The target is the adaptor protein ClpS core domain-containing protein from Chamaesiphon.

Target sequence: MSVETIEQRSTSRKLAPNYRVLLHNDDFNSMEHVVQVLMTNIPHMSETKAISVMMEAHQNEMALVIVCNQEHAEHYCDVLKSHGLTSTIEPAE

Starting nanobody, numbered sequentially along the chain: DVQLVESGGGLVQPGGSLRLSCAASESIAGILYMAWYRQGPGEQRELVAVIKSDGTAFYADSVKGRFTISRDNAKNMVYLLMSNLRPEDTAVYYCNRLKIEPWGQGTQVTVSS

Computed backbone of the complex, before any changes:
């Protein structure tokens, strides 16, 4: 029985990197829709923050929505896409 | 469909003021967000200000402290009061309910030194 087996179990849990979920600018969705989707689907997303994210994406072509683990980032990205928005994720490192 | 007509633009000196108007063909009382956009020469259209149905307003960083958006639901009007105008504020200004198509004709604002 090797010590490596025990360390592998312990190590795998602590190294999950954080990811940025990004909203990209688009000309197809109303601001009402973008704000509503963000508020409904992103935790702790106030109306003020949602409007700020949408305005930043419009001005700078993309904006940060949330930083979270990869599993959640993929979920949020998929949810945003399912509502017709353009979203990507990237490592937060 | 709500028709929106922009007016009130013109030629103004730097530091001057203008009030833009946006007349709606139907009631805006039930429209959650109304917005002003602008498009400068050779530039993409940018969002300038948003006003919520309850009167809460939001601004792009470039215009904060200088521009004031307001709405008058009884008159079906949205306004943009522009103060301390700069040459970089030169643009065609458009009113919209956050729906991108179609855009109206807009109103030209020219800030000339």

All structures and outcomes described here are computed predictions, and none is an experimental measurement.

The first step makes the mutation Tyr33→Trp in CDR1 of the starting design, which serves as the template. The binder's tyrosine lies against target Glu32 and Ile51 and forms a hydrogen bond with Glu47. The mutation is predicted to be damaging. The variant has no reliable placement on the target, possibly because the larger indole ring fits poorly among its present neighbours.

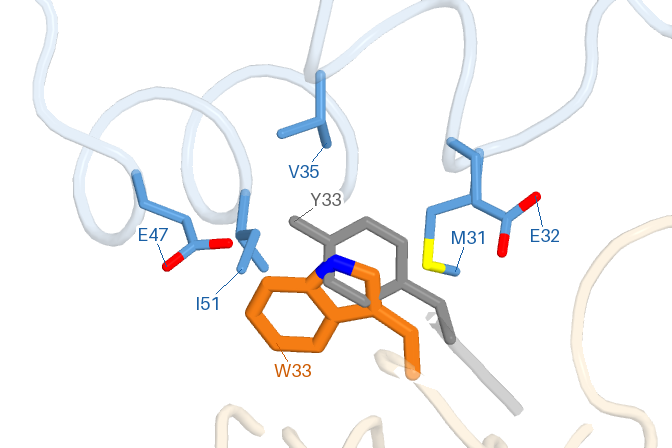
Tyr33→Trp near target Glu32, Glu47 and Ile51, with the old side chain in gray, the new one in orange and target residues in blue. Each close-up shows one of several predicted models, with close polar atoms joined by dashes; some don't hold up in repeat predictions, and the text doesn't count them.

Lys52→Leu alters a CDR2 residue that rests against target Glu47 and forms a salt bridge with it. This variant comes out behind in the prediction, and its binding mode is uncertain. Leucine cannot keep the salt bridge, but the step does not separate that loss from the cost of putting a sizeable nonpolar group beside a carboxylate.

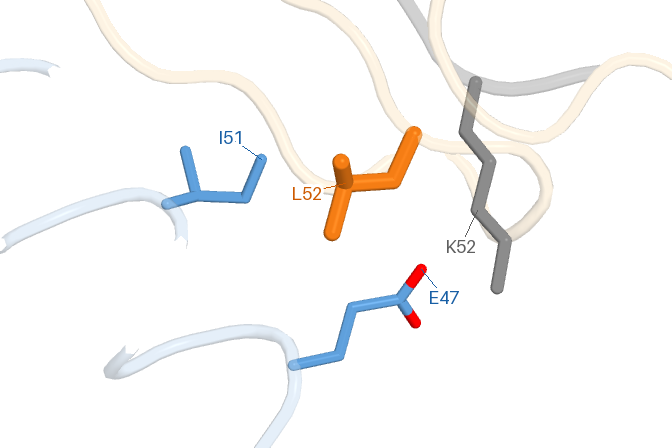
Lys52→Leu beside target Glu47 and Ile51.

In CDR3, Ile100→Leu replaces a side chain that leans on Asp27 in a target loop. The exchange is predicted to be tolerated, with no clear gain, so the template is unchanged. Leucine only grazes Asp27, and binder Val50 loses contact with target Met31. Neither isomer offers a polar group to this loop, which may explain why they perform alike.

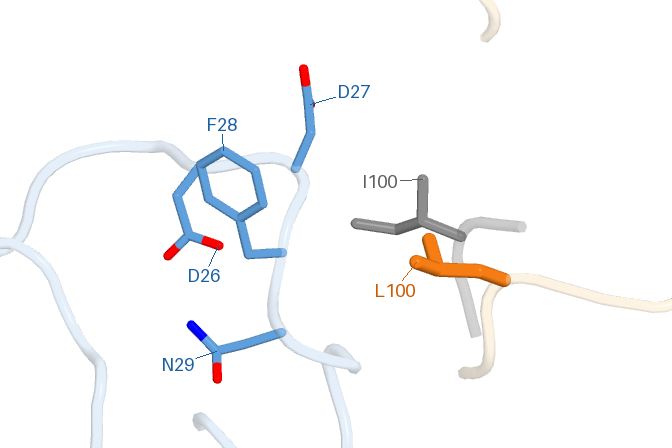
Ile100→Leu at the target loop from Asp26 to Asn29.

The next step is Lys52→Arg + Tyr59→Lys, both in CDR2. The lysine being replaced pairs with target Glu47, while the tyrosine has only marginal contact with Met55. The prediction puts the variant about level with the template, and it is not adopted. Arg52 preserves the salt bridge and Lys59 remains at the fringe of Met55, so the interface probably changes little.

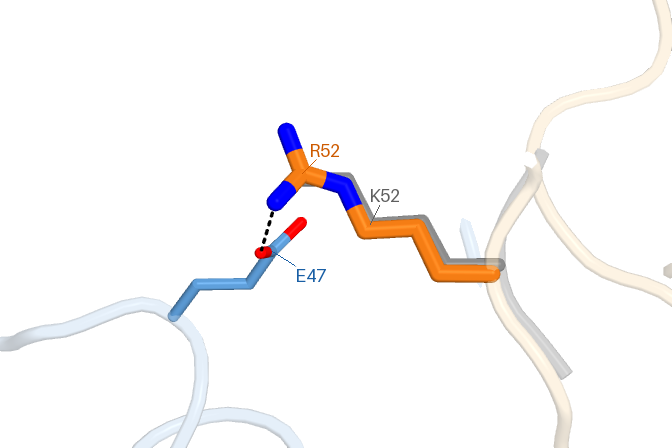
Lys52→Arg beside target Glu47.

Ile31→Asn changes a CDR1 position that has no consistent contact with the target. It is predicted to be tolerated without being an improvement, and is set aside. Asparagine likewise stays clear of the target, as expected for a peripheral position. New contacts appear between binder Val50 and target Met55 and between binder Lys52 and target Ile51, but bring no evident benefit.

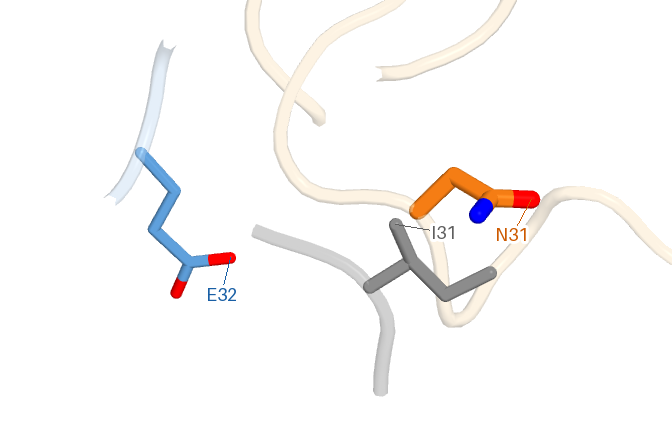
Ile31→Asn with target Glu32.

Lys52→Gly + Leu98→Val shortens the partner of target Glu47 together with a CDR3 residue that sits against target Ser30. The pair is predicted to be damaging, and no dependable complex emerges. Glycine removes the side chain and adds backbone flexibility, while valine has less reach than leucine. Either change could be responsible.

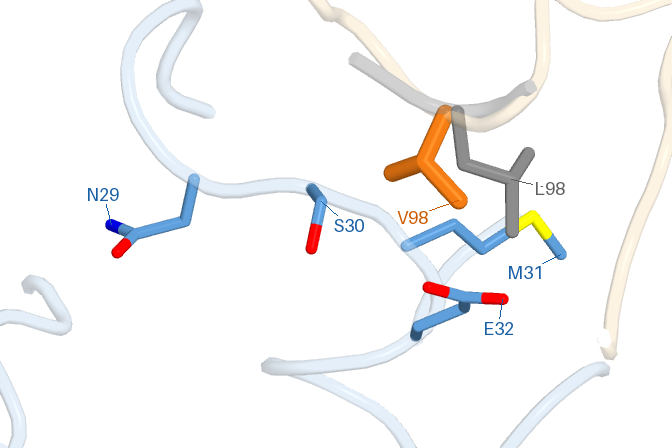
Leu98→Val, overlaid on the template's pose, near target Ser30, Met31 and Glu32.

Lys52→Glu + Phe58→Tyr reverses the charge facing target Glu47 and adds a hydroxyl to the CDR2 ring that covers target Thr48 and Ile51. In the prediction this variant comes out behind, with its position on the target unresolved. Repulsion between binder Glu52 and target Glu47 is a plausible cause, although the effect of the tyrosine is not isolated.

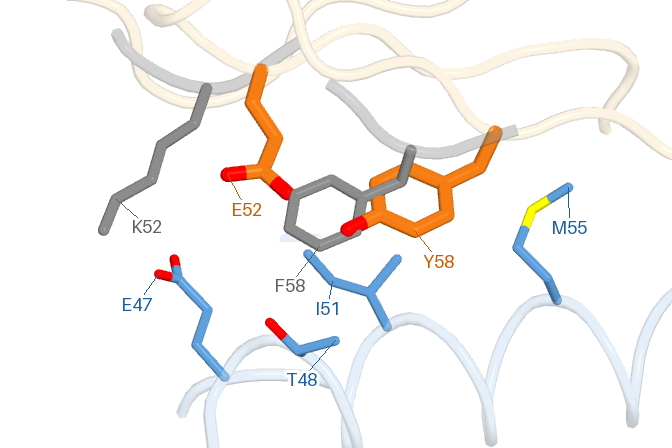
Lys52→Glu + Phe58→Tyr near target Glu47, Thr48, Ile51 and Met55.

Ile31→Thr + Tyr33→Asp combines a change at the peripheral CDR1 position with replacement of the ring that contacts target Glu32, Glu47 and Ile51. The predicted effect is damaging. The model cannot place the variant with confidence. Aspartate is the likelier cause, since it gives up the aromatic surface and brings a negative charge close to the target's glutamates.

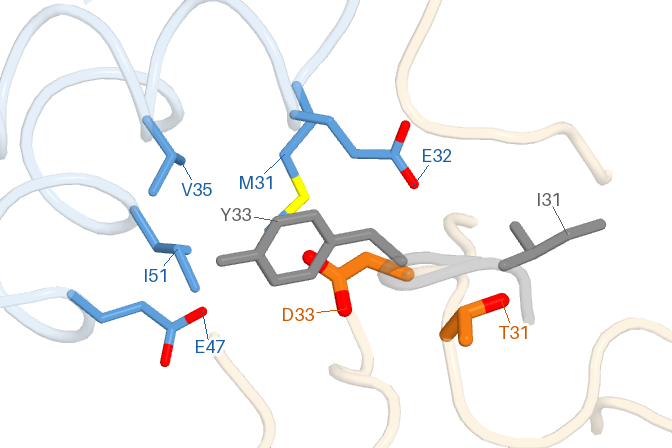
Ile31→Thr + Tyr33→Asp near target Glu32, Val35, Glu47 and Ile51.

In Leu32→Ile + Lys52→Glu, the original CDR1 leucine touches target Glu32 and the original lysine pairs with target Glu47. The template comes out ahead of this variant in the prediction. No well-defined binding mode is found. The result agrees with the earlier variant carrying Glu52 and again suggests charge repulsion, though the isoleucine may contribute.

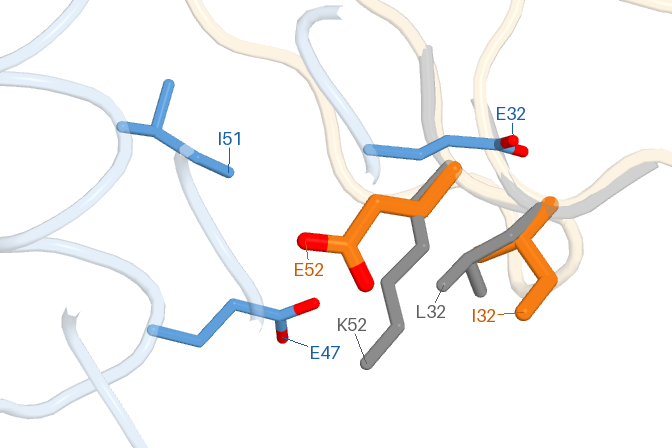
Leu32→Ile + Lys52→Glu, overlaid on the template's pose, near target Glu32, Glu47 and Ile51.

Ile31→Thr + Phe58→Gly alters the non-contacting CDR1 position and removes the ring lying over target Thr48 and Ile51. This combination is predicted to be damaging, and the complex becomes uncertain. Because binder position 31 has already accepted a polar residue, the loss of nonpolar cover on the target helix is the more probable explanation.

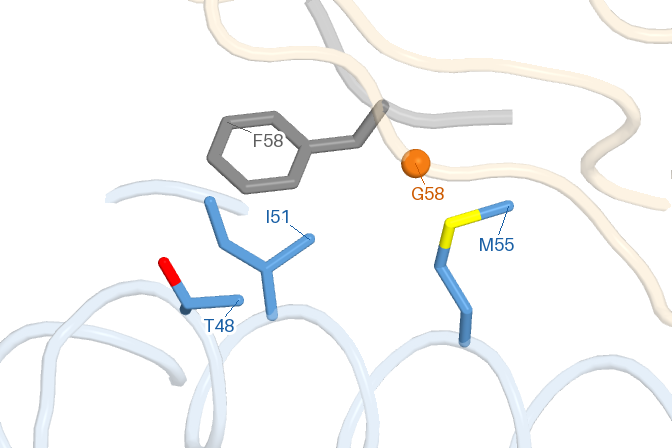
Phe58→Gly opposite target Thr48, Ile51 and Met55.

Leu32→Val + Tyr33→Glu changes adjacent CDR1 residues that both contact target Glu32, the tyrosine also reaching Glu47 and Ile51. The variant comes out behind in the prediction and lacks a trustworthy orientation. Like aspartate, glutamate at binder position 33 probably suits these acidic surroundings poorly, but the smaller valine cannot be excluded as a cause.

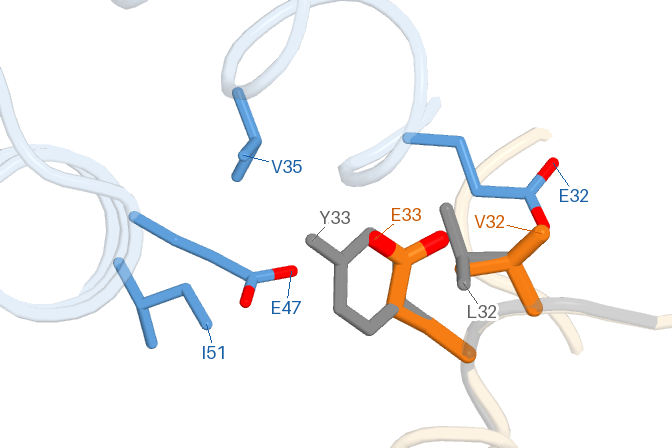
Leu32→Val + Tyr33→Glu, overlaid on the template's pose, near target Glu32, Val35, Glu47 and Ile51.

Tyr33→Thr + Phe58→Val substitutes small branched side chains for the aromatic residues that share target Ile51. The step is predicted to be damaging. The variant does not settle convincingly on the target. No charge is introduced here, so lost contact area is the likely reason, with the share of each mutation unknown.

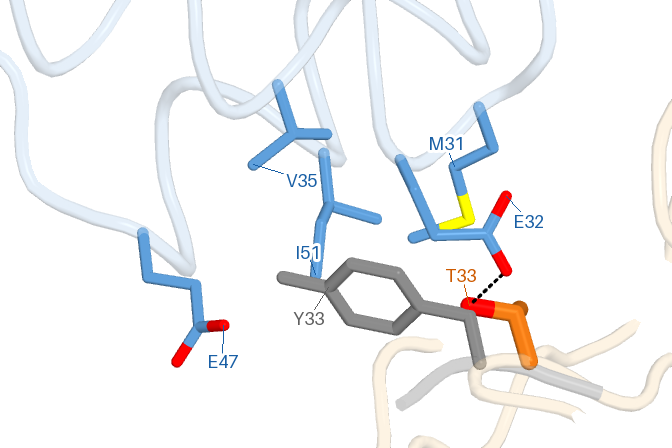
Tyr33→Thr near target Glu32, Val35, Glu47 and Ile51.

Leu98→Met + Ile100→Lys changes the CDR3 residues that touch target Ser30 and Asp27, respectively. The pair is predicted to be advantageous and becomes the template. Met98 lies against target Met31 and Met54, and its backbone forms a hydrogen bond with that of Met31. Lys100 runs along target Asp27, Phe28 and Asn29 and donates a hydrogen bond to the Asp27 backbone. Elsewhere, binder Tyr33 sits closer against Glu47, while Val50 loses Met31. The long, flexible side chains seem to reach surfaces that the branched ones miss, although this step cannot divide the credit.

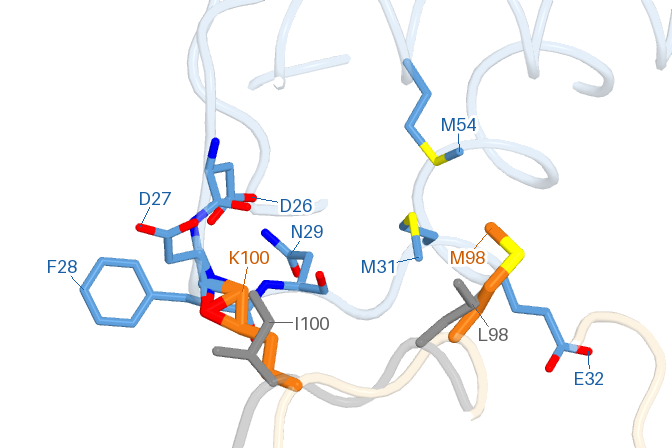
Leu98→Met + Ile100→Lys with target Asp27, Phe28, Asn29, Met31 and Met54.

Tyr33→Trp is now made on the new template, where the tyrosine contacts target Glu32, Glu47 and Ile51 and keeps its hydrogen bond to Glu47. The variant comes out far behind in the prediction, with no credible placement. The CDR3 mutations alone apparently do not help to accommodate the indole, whose immediate binder neighbours are still the original ones.

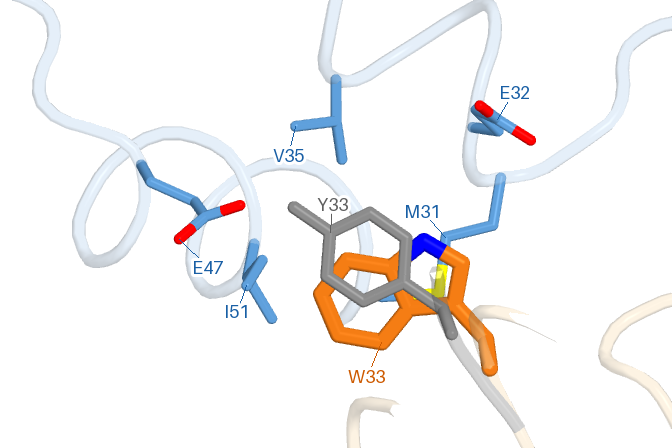
Tyr33→Trp among target Met31, Glu32, Val35, Glu47 and Ile51.

Lys52→Thr puts a short polar residue in place of the lysine that forms the salt bridge with target Glu47. The mutation is predicted to be strongly advantageous and is carried forward. Threonine only brushes Glu47 and Ile51, while binder Tyr33 gains a hydrogen bond to target Gln36. The salt bridge is therefore dispensable in this template. A compact side chain may let neighbouring residues settle better, without the nonpolar bulk of leucine or the charge of glutamate, but the contacts do not fully explain so large a gain.

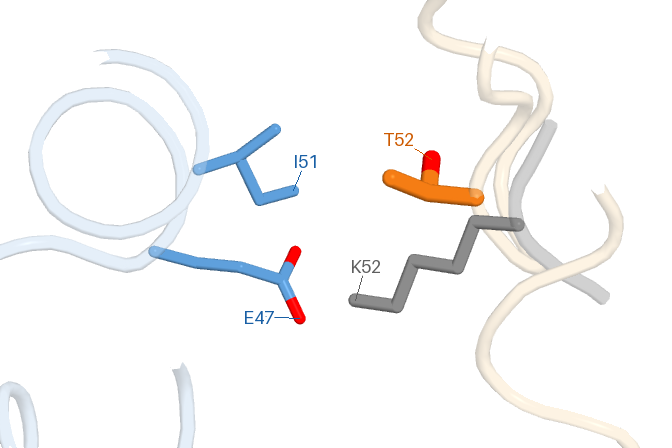
Lys52→Thr beside target Glu47 and Ile51.

The following step is Leu32→Arg + Lys99→Val. In the template, the leucine just skims target Glu32 and Gln36, and the CDR3 lysine forms a salt bridge with target Glu32. The variant comes out ahead in the prediction, and both mutations are kept. Arg32 makes a salt bridge with Glu47, whereas Val99 has only slight contact with Ser30 and Glu32. Binder Lys100 also shifts a hydrogen bond from the backbone of target Phe28 to that of Asp27. Giving Glu47 a positive partner again may outweigh the pairing lost at Glu32, though neither mutation is tested alone.

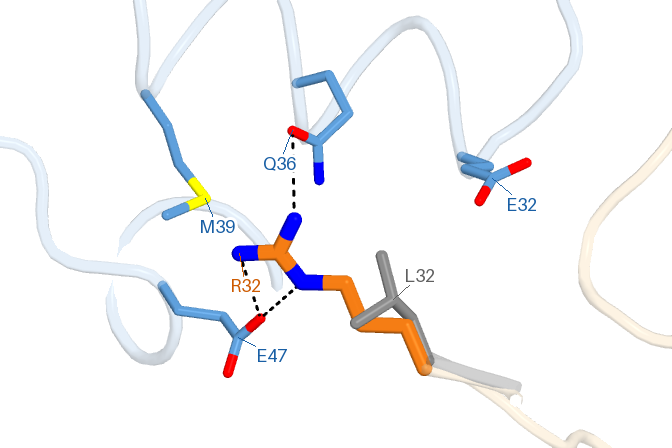
Leu32→Arg near target Glu32, Gln36, Met39 and Glu47.

Lys100→Val replaces the residue that bonds to the target's Asp27 backbone and extends along Phe28, Asn29 and Ser30. The prediction finds the mutation damaging, so lysine stays. Valine retains contact only with Asn29. Together with the isoleucine and leucine variants, this suggests that the loop favors a long side chain ending in a hydrogen-bond donor.

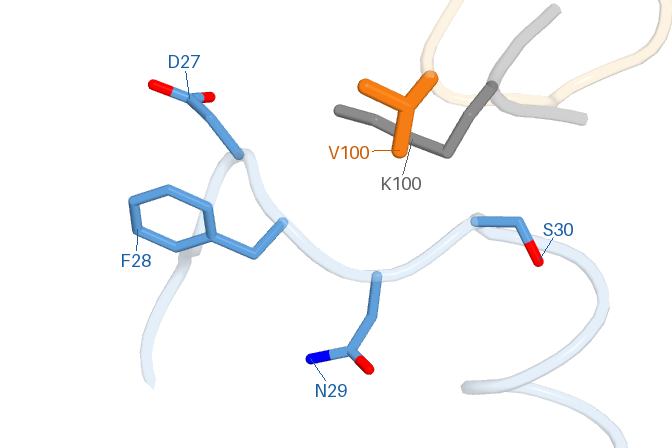
Lys100→Val at target Asp27, Phe28, Asn29 and Ser30.

Phe58→His + Met98→Leu changes the ring that now spans target Thr48, Ile51 and Met55, along with the methionine that contacts target Met31, Glu32 and Met54. This variant comes out behind in the prediction. His58 no longer reaches Met55, and Leu98 loses Met54 and the backbone hydrogen bond with Met31, though it keeps the one with Glu32. Binder Tyr37 also parts from Met31. Thinner coverage of the target's methionines probably accounts for the decline, and either mutation could contribute.

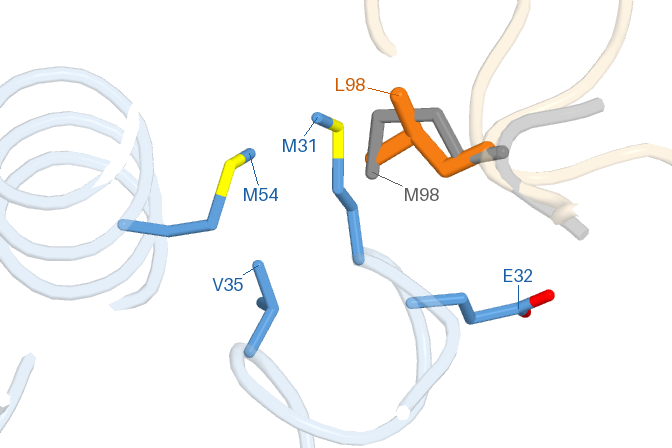
Met98→Leu near target Met31, Glu32, Val35 and Met54.

Tyr33→Trp + Tyr59→Leu is made on the template carrying Arg32, Thr52 and Val99. Here Tyr33 contacts target Glu32, Val35, Glu47 and Ile51 and bonds to Glu47, while Tyr59 is at the edge of Met55. The pair is predicted to be advantageous and is adopted. Trp33 keeps Glu32, Val35 and the Glu47 hydrogen bond, and reaches Met39 instead of Ile51. Binder Val50 takes up Ile51, Thr52 closes on Glu47, and Leu59 stays marginal. The earlier mutations at binder positions 32 and 52 may have made room for tryptophan, although a contribution from Leu59 cannot be ruled out.

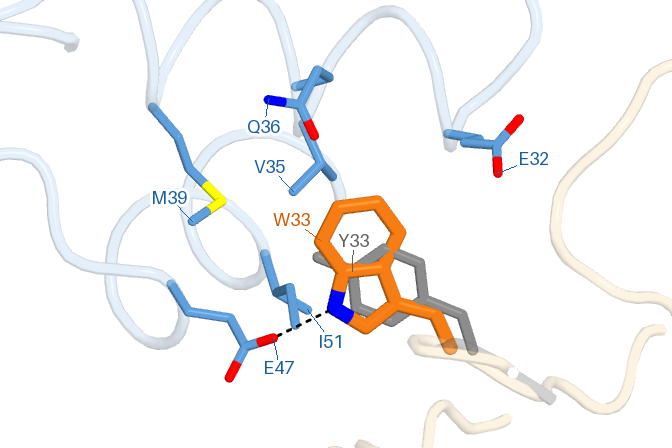
Tyr33→Trp among target Glu32, Val35, Met39, Glu47 and Ile51.

This variant is the best design overall. It comes out far ahead of the starting nanobody in the prediction, has a confidently modelled interface, and carries Leu32→Arg + Tyr33→Trp + Lys52→Thr + Tyr59→Leu + Leu98→Met + Lys99→Val + Ile100→Lys.

Final sequence: DVQLVESGGGLVQPGGSLRLSCAASESIAGIRWMAWYRQGPGEQRELVAVITSDGTAFLADSVKGRFTISRDNAKNMVYLLMSNLRPEDTAVYYCNRMVKEPWGQGTQVTVSS

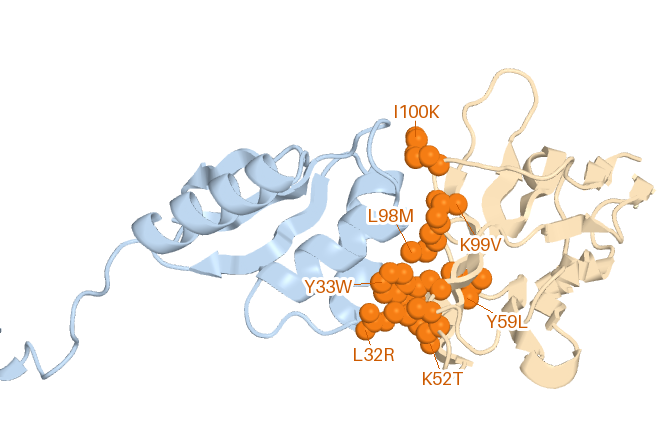
The final complex, with the target in pale blue, the binder in pale orange and side chains that differ from the start as orange spheres.

The predictions favor a binder that covers the target's nonpolar helical surface and complements its polar rim. Binder Met98 and Phe58 supply a flexible nonpolar chain for target Met31 and Met54 and an aromatic ring for Thr48, Ile51 and Met55. Binder Tyr37, Leu47 and Val50 fill out this patch, and framework Leu47 and Asp61 add backbone hydrogen bonds with target His58 and Gln59. Around target Glu47, the favored arrangement is arginine at binder position 32, a small polar threonine at 52 and an aromatic hydrogen-bond donor at 33. The target loop from Asp27 to Ser30 is best served by a long donor such as lysine at binder position 100. Positions 31 and 59 make little direct contact.

The predictions argue against acidic residues at binder positions 33 and 52, leucine at 52, small replacements for the rings at 33 and 58, and valine at 100, although several of these are seen only in combination. Tryptophan at 33 depends on its setting and is favored only alongside the later mutations.